Designing a minibinder for a Prevotella tetratricopeptide repeat protein

The target is a tetratricopeptide repeat protein from Prevotella, possibly one domain of it. Its binding site spans several helices and nearby loops, where many acidic side chains lie among polar and hydrophobic ones.

Target sequence: MAVLEQELFDKVIEYGKEAITKYNDGKYDDAFALAEQGWAQFPTPVEGWNQAYNYAKSFFGKTLERQDFDEAKKWLNRLIDNNNNLHLSDEEVRFLMGQYCYEKKDKKQAFKHWDILVKETGFRYFTNAKPEYLEFYKNYKDTEDDTEELSSELNETINKLLDEGDELVERGKYKEAIAYYEEAMNRLPEPKEDWTLFDTIAICIGDSYYEMGEYIVADRFYSMSLTRGSGIENPYVWYVKGRNLIKLGNKEEGVDALMRAYMLDGTDVFDTDDGEFLSYIEPYIGAEN

The starting binder is a helical protein of 63 residues: MKLEEIFSFRSRVNPEHLEQFKSIVKRLVDDDTSPDFKRRLFYRLYFILSPSVVEEIRDILRR

Predicted starting complex, target first:
Amino acid sequence: MAVLEQELFDKVIEYGKEAITKYNDGKYDDAFALAEQGWAQFPTPVEGWNQAYNYAKSFFGKTLERQDFDEAKKWLNRLIDNNNNLHLSDEEVRFLMGQYCYEKKDKKQAFKHWDILVKETGFRYFTNAKPEYLEFYKNYKDTEDDTEELSSELNETINKLLDEGDELVERGKYKEAIAYYEEAMNRLPEPKEDWTLFDTIAICIGDSYYEMGEYIVADRFYSMSLTRGSGIENPYVWYVKGRNLIKLGNKEEGVDALMRAYMLDGTDVFDTDDGEFLSYIEPYIGAEN
Amino acid sequence: MKLEEIFSFRSRVNPEHLEQFKSIVKRLVDDDTSPDFKRRLFYRLYFILSPSVVEEIRDILRR
Repeated sequence: MAVLEQELFDKVIEYGKEAITKYNDGKYDDAFALAEQGWAQFPTPVEGWNQAYNYAKSFFGKTLERQDFDEAKKWLNRLIDNNNNLHLSDEEVRFLMGQYCYEKKDKKQAFKHWDILVKETGFRYFTNAKPEYLEFYKNYKDTEDDTEELSSELNETINKLLDEGDELVERGKYKEAIAYYEEAMNRLPEPKEDWTLFDTIAICIGDSYYEMGEYIVADRFYSMSLTRGSGIENPYVWYVKGRNLIKLGNKEEGVDALMRAYMLDGTDVFDTDDGEFLSYIEPYIGAEN
Repeated sequence: MKLEEIFSFRSRVNPEHLEQFKSIVKRLVDDDTSPDFKRRLFYRLYFILSPSVVEEIRDILRR
């Protein structure tokens, strides 16, 4: 630990005090210029002096109050460099890093820094800080994991496009609905099949083509969910694949798909078609009845 | 109310699916939604919920 001689430190203090006076008078550019002049009084390397930590922390606080995040980052880096050299308080540095991120509205990074701190020290560093810091930490939902997620804005946009398509389907406007569903699919980041919305959108497009009598195209979209997505575990996907294959004249494959739907969900997935597609599998399930 | 009872399952939904879940449930209980379209909406739940939870929702819808 290196302590600056009192005479030299008195010079630093004079600049720091004048900087605070200017700050309190609302002369912020003058204040921060004086803070720099005081910082320049530390002999090089400046990170070697114990007193430099608290000096940088003071002006980190002032610049953060001003929401001058570029200047605040400069002072934050100075106190971090000093602490990395002198090891004064790793815990306080973690708190200050979290504070910077919070005030800059980087919610995820603020939580990451503070979670490390809380696991080491509990809530000690929050006691005399703004009450909203602890409130934020305690109410932060850790809903993100190591896997990529859609941004909240993109997720809302895609679901709105789905809703618009669904409204059109209810009015029998299938061609128009497909335009919305295709835009929803276009918005999914690559690889698209990694998103659960991929399956929903593919089935929506397929069903719309089915209603238009475009069974070859419909089969392509149903197959996308079965072969690339998660449709294998959804009884409805097997049902619509099977009924579409029947419409295409592929009875054997259609019956196989309808049987897979039945094995997953029984007769419930068949409920609305007056038994048309259920009748294709009745010979194979009649022994159970 | 069926909406509130079914919506209580939102705690079992991955947050990225909450908008989809909310939209599905609202339409499932809407009298203006056709029976065929309600069926399509219901089966979307299989992509975002476990089969056992989907079955619990089916039971509520049928009451």

All structures and outcomes here are computed rather than measured, with each effect judged by comparing predicted interfaces. Each trial makes replacements in the template, meaning the best design so far. Replacements always refer to the binder.

1. D36L changes binder Asp36, in helix 3, which only grazes target Thr272. Binding is predicted to hold steady. Leucine makes the same glancing contact, so this position probably lies too far toward the edge for a hydrophobic group to help. The starting design remains the template.

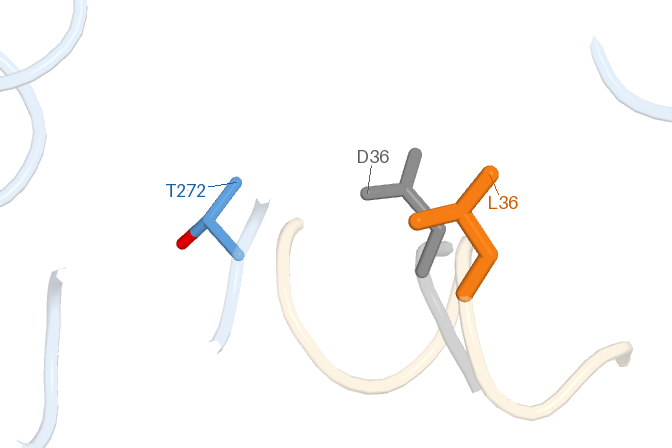
D36L near target Thr272, with the old side chain gray, the new one orange and target residues blue. Here and below, any dashes link polar atoms that lie close in one sampled model; a bond that most other predictions lack is treated as absent in the text.

2. E19H/T33K/F37V alters binder Glu19, in helix 2 near the like charge of target Glu156; loop residue Thr33, which brushes target Glu170; and Phe37, in helix 3 against target Asp166, Val169 and Glu170. Predicted affinity is similar to the template's. His19 rests on target Asn159 and Lys33 forms a salt bridge with target Glu167, while the smaller Val37 reaches only Glu170. Gains and losses may cancel, and none of the replacements is kept.

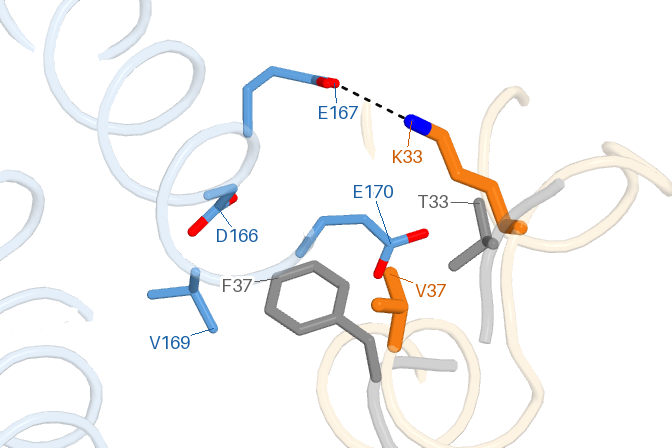
F37V and T33K with target Asp166, Glu167, Val169 and Glu170.

3. P15V/Q20L/R40Q replaces binder Pro15, which has no stable contact; Gln20, which hydrogen-bonds to target Thr200; and Arg40, which lies against target Asp207 and Tyr236 and pairs with Glu211. Modeling suggests that the binder loses affinity. Val15 remains out of contact, Leu20 cannot make the hydrogen bond, and Gln40 bonds to Asp207 but gives up the salt bridge. Either polar loss could be responsible, and the template stays.

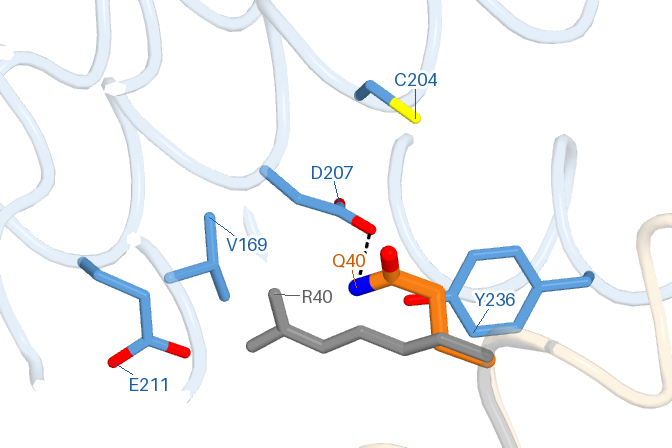
R40Q among target Asp207, Glu211 and Tyr236.

4. E16Q neutralizes binder Glu16, in helix 2, whose carboxylate sits near target Glu149 while its backbone bonds to target Asn155. Predicted binding improves over the template. Gln16 keeps the backbone bond and settles against Glu149. Contacts also shift elsewhere, but the simplest inference is that an amide of nearly the same shape relieves repulsion between acids. This variant becomes the template.

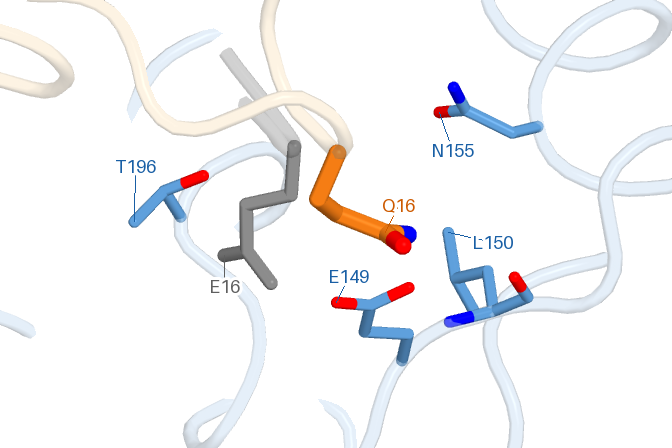
E16Q beside target Glu149, Leu150 and Asn155.

5. F37M swaps the ring of binder Phe37, which covers target Asp166, Val169 and Glu170, for a flexible chain. The variant's computed affinity is similar to the template's. Methionine covers the same residues, suggesting that this patch accepts nonpolar bulk without needing an aromatic ring. Phe37 is retained.

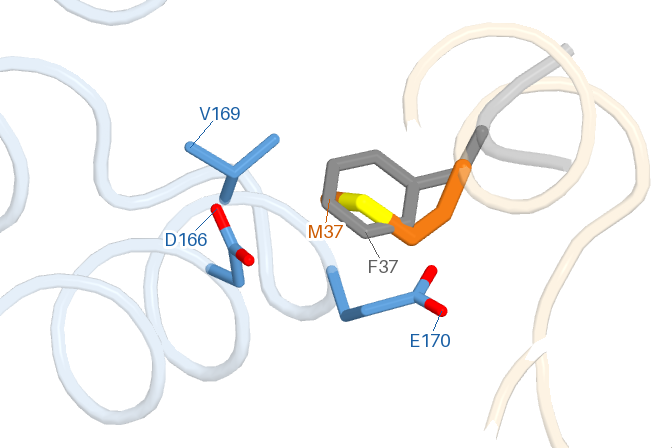
F37M against target Asp166, Val169 and Glu170.

6. R27H/F37Y/F47H changes binder Arg27, in helix 2 and paired with target Asp166 and Glu167; Phe37, on the patch around target Val169; and Phe47, in helix 3 against target Asp199 and Asn234. In the model, the binder loses affinity. Tyr37 and His47 gain hydrogen bonds to Asp166 and Asn234 respectively, but His27 has no lasting contact. A shorter, mostly neutral histidine probably cannot serve those acids as arginine does, although the other replacements may share the cost. The template is unchanged.

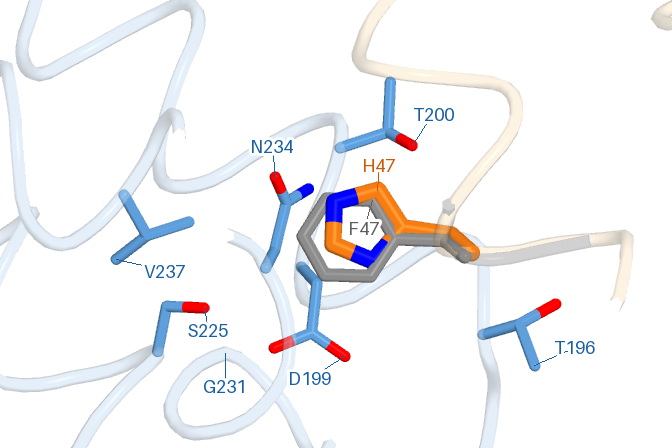
F47H near target Asp199, Thr200, Asn234 and Val237.

7. R39S/Y46K/F47H falls entirely in helix 3. Binder Arg39 lies on target Tyr236 and Tyr239 and bonds to Tyr239, Thr272 and the Val269 backbone. Binder Tyr46 rests on target Asn234 and Pro235 and bonds to Asp265, and binder Phe47 meets target Asp199 and Asn234. Predicted binding deteriorates sharply. Ser39 keeps only the Thr272 bond, Lys46 touches only Pro235, and His47 again bonds to Asn234. The combined loss of broad packing surfaces is a plausible cause, and the variant is dropped.

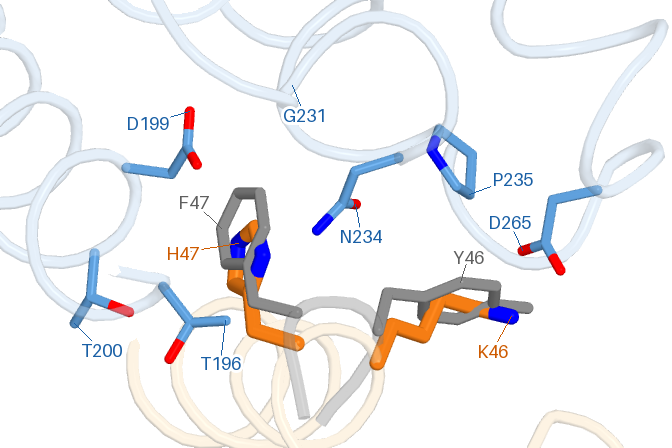
F47H and Y46K with target Asp199, Asn234, Pro235 and Asp265.

8. R40K/Y43Q/I48V also alters helix 3. Binder Arg40 contacts target Asp207, Glu211 and Tyr236, while binder Ile48 skims target Thr196. Binder Tyr43 nestles among target Pro235, Tyr236, Asp265 and Val269, bonding to Asp265 and the Val269 backbone. Predicted affinity is far lower than the template's. The binder shifts position: Lys40 still pairs with Glu211, Val48 loses contact, and Gln43 meets only Tyr236 and Thr272. Losing the tyrosine ring and hydroxyl is the likeliest explanation, though it is not tested alone. The template stands.

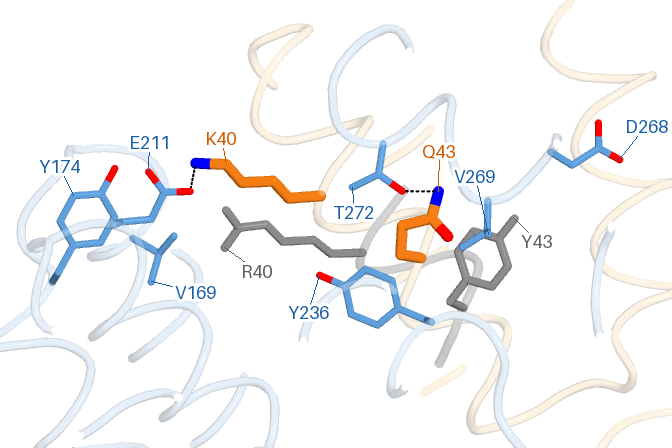
Y43Q and R40K with target Glu211, Tyr236, Val269 and Thr272.

9. L41K/R44M/R58E replaces binder Leu41, which grazes target Asp166; Arg44, which pairs with that acid and lies on target Thr200; and Arg58, in helix 4, which pairs with target Asp265 and Asp268. Modeling suggests a loss of affinity. Lys41 takes over the Asp166 salt bridge and Met44 lies against target Thr200, Ile203 and Tyr236, but Glu58 now faces the like charge of Asp268. That charge reversal may outweigh the new contacts. Nothing is carried forward.

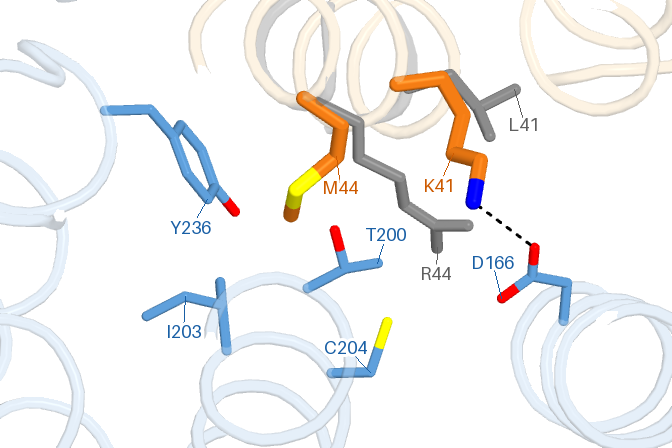
R44M and L41K near target Asp166, Thr200, Ile203 and Tyr236.

10. L41V shortens binder Leu41, which only just reaches target Asp166. Binding is expected to hold steady. Valine has no persistent contact, which suggests that the leucine adds little to the interface. The template keeps Leu41.

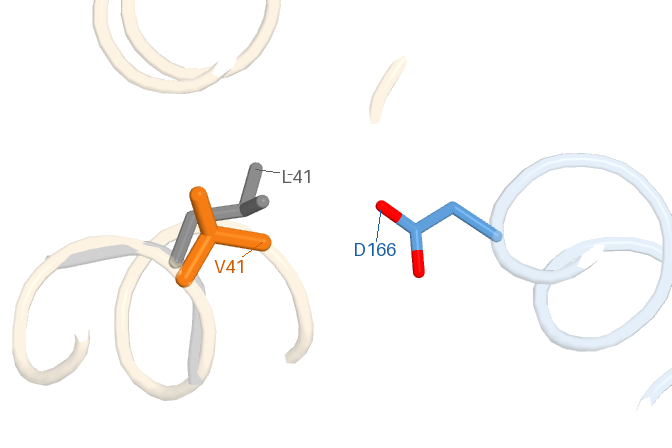
L41V near target Asp166.

11. R39K keeps the charge of binder Arg39, which contacts target Tyr236, Tyr239, Val269 and Thr272. Computed affinity is similar to the template's. Lysine still lies along these residues and bonds to Thr272 and the Val269 backbone, losing the bond to Tyr239. The guanidinium group therefore seems dispensable. The template does not change.

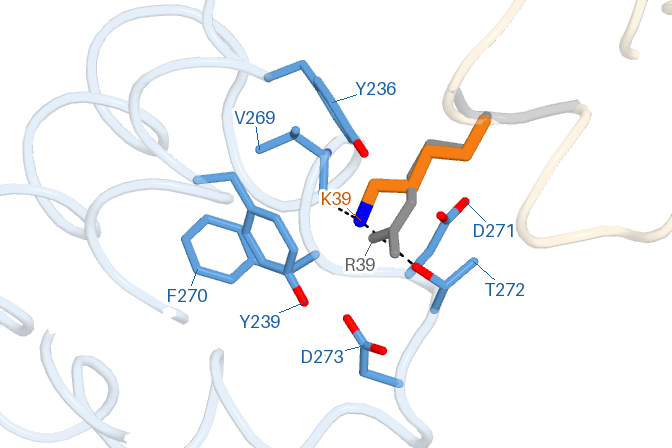
R39K among target Tyr236, Tyr239, Val269 and Thr272.

12. H17D/E19I/R39K changes binder His17, in helix 2 and bonded to target Thr196; Glu19, which has no stable contact in this template; and Arg39, with its contacts around target Tyr239 and Thr272. Modeling suggests that the binder gains affinity. Asp17 preserves the Thr196 bond, Ile19 lies across target Asn155, Glu156 and Asn159, and Lys39 now only brushes target Asp271 and Thr272. Since R39K alone makes little difference, the helix 2 changes are the likelier source, perhaps because isoleucine adds packing and removes a charge from an acidic neighborhood. All three replacements enter the template.

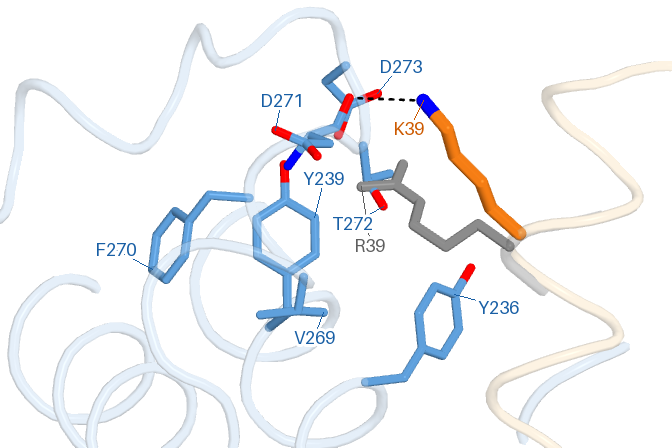
R39K with target Tyr239, Asp271 and Thr272.

13. N14P/D32E/P51R alters binder loop residues Asn14 and Asp32, along with Pro51 in helix 4; none has a lasting target contact. Predicted binding holds steady. Pro14 and Glu32 stay clear of the target, while Arg51 bonds to the backbone of target Leu264. This peripheral bond apparently adds little, and the replacements are not adopted.

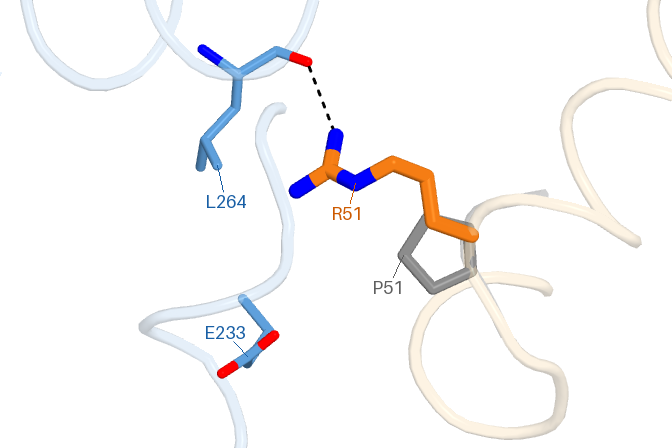
P51R near target Glu233 and Leu264.

14. Y46F removes the hydroxyl from binder Tyr46, which bonds to target Asp265 and rests on Asn234 and Pro235. The variant has a predicted affinity similar to the template's. Phenylalanine loses the bond but keeps the packing, so the ring probably matters more than the hydroxyl, consistent with the decline in the variant containing Y46K. Tyr46 stays.

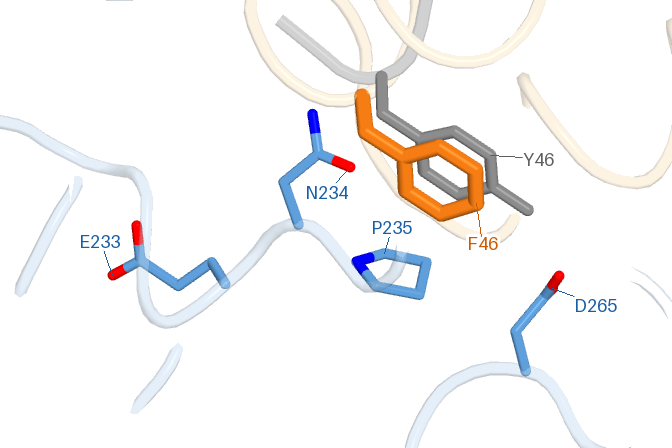
Y46F against target Asn234, Pro235 and Asp265.

15. L3Y replaces binder Leu3, in helix 1 and away from the target. Modeling suggests that the binder retains its affinity. Tyrosine makes no contact either, so the interface has little reason to respond. The template is kept.

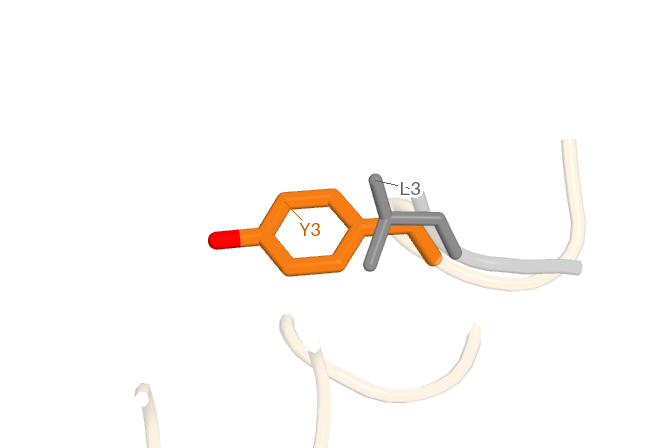
L3Y, with no target residue close enough to be drawn.

16. D36E lengthens binder Asp36, which has no stable contact in this template. Binding is predicted to stay about the same. Glutamate finds no partner either, reinforcing the impression from D36L that this edge position is tolerant. Asp36 remains.

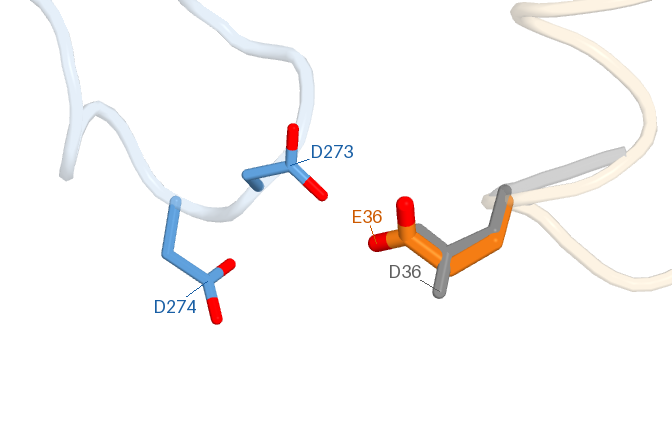
D36E near target Asp273 and Asp274.

17. I19E/R27H/Y43P replaces binder Ile19, on target Asn155, Glu156 and Asn159; Arg27, now paired with target Asp163 and Asp166; and Tyr43, among target Pro235, Tyr236, Asp265 and Val269. Predicted affinity is far lower than the template's. Glu19 makes only faint contact, His27 again finds no partner, and Pro43 touches only Tyr236 as the binder shifts. Proline may also distort helix 3. Each replacement removes contacts, so the cost cannot be assigned to one, and the variant is discarded.

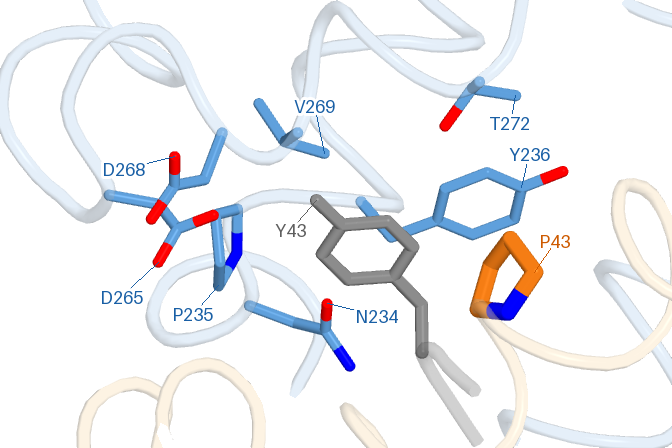
Y43P among target Pro235, Tyr236, Asp265 and Val269.

The best design overall comes from trial 12 and carries E16Q/H17D/E19I/R39K. It is predicted to bind far better than the starting design, and its interface is modeled with confidence.

Final sequence: MKLEEIFSFRSRVNPQDLIQFKSIVKRLVDDDTSPDFKKRLFYRLYFILSPSVVEEIRDILRR

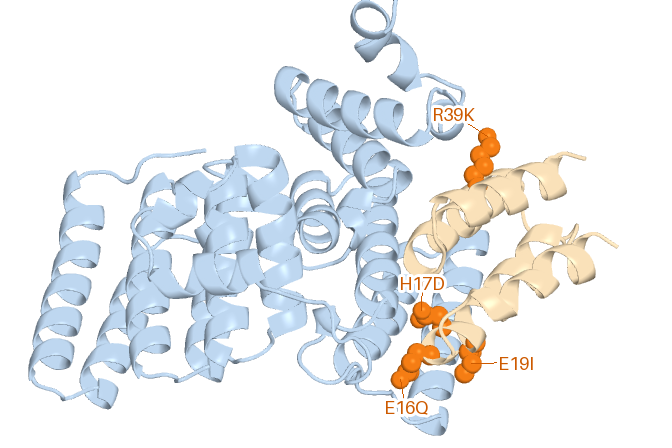
The final complex, with the target pale blue, the binder pale orange and side chains that differ from the start as orange spheres.

The predictions favor a binder with aromatic side chains along helix 3. Binder Tyr43 appears central, fitting among target Pro235, Tyr236, Asp265 and Val269, and both variants that replace it shift position and fare far worse in the model. Position 46 accepts tyrosine or phenylalanine against target Pro235. Phenylalanine at 47 covers target Ile203 and Val237, whereas histidine there appears only in poorer variants. Position 37 accepts phenylalanine or methionine.

Around these, the models favor arginines that reach the target's acids: binder Arg27 and Arg44 toward Asp166, Arg40 toward Asp207, and Arg58 and Arg62 toward Asp268. This support comes from contacts and combined replacements rather than single tests. On binder helix 2, the favored pattern is neutral glutamine at 16, which has the clearest evidence, isoleucine at 19, and polar side chains at 17 and 20 that bond to target Thr196 and Thr200. Binder positions 3, 36 and 41 tolerate the single replacements tried, and 39 takes lysine or arginine. The predictions argue against removing the central rings, shortening Arg27, or placing an acid opposite a target acid, as at binder positions 16 and 58.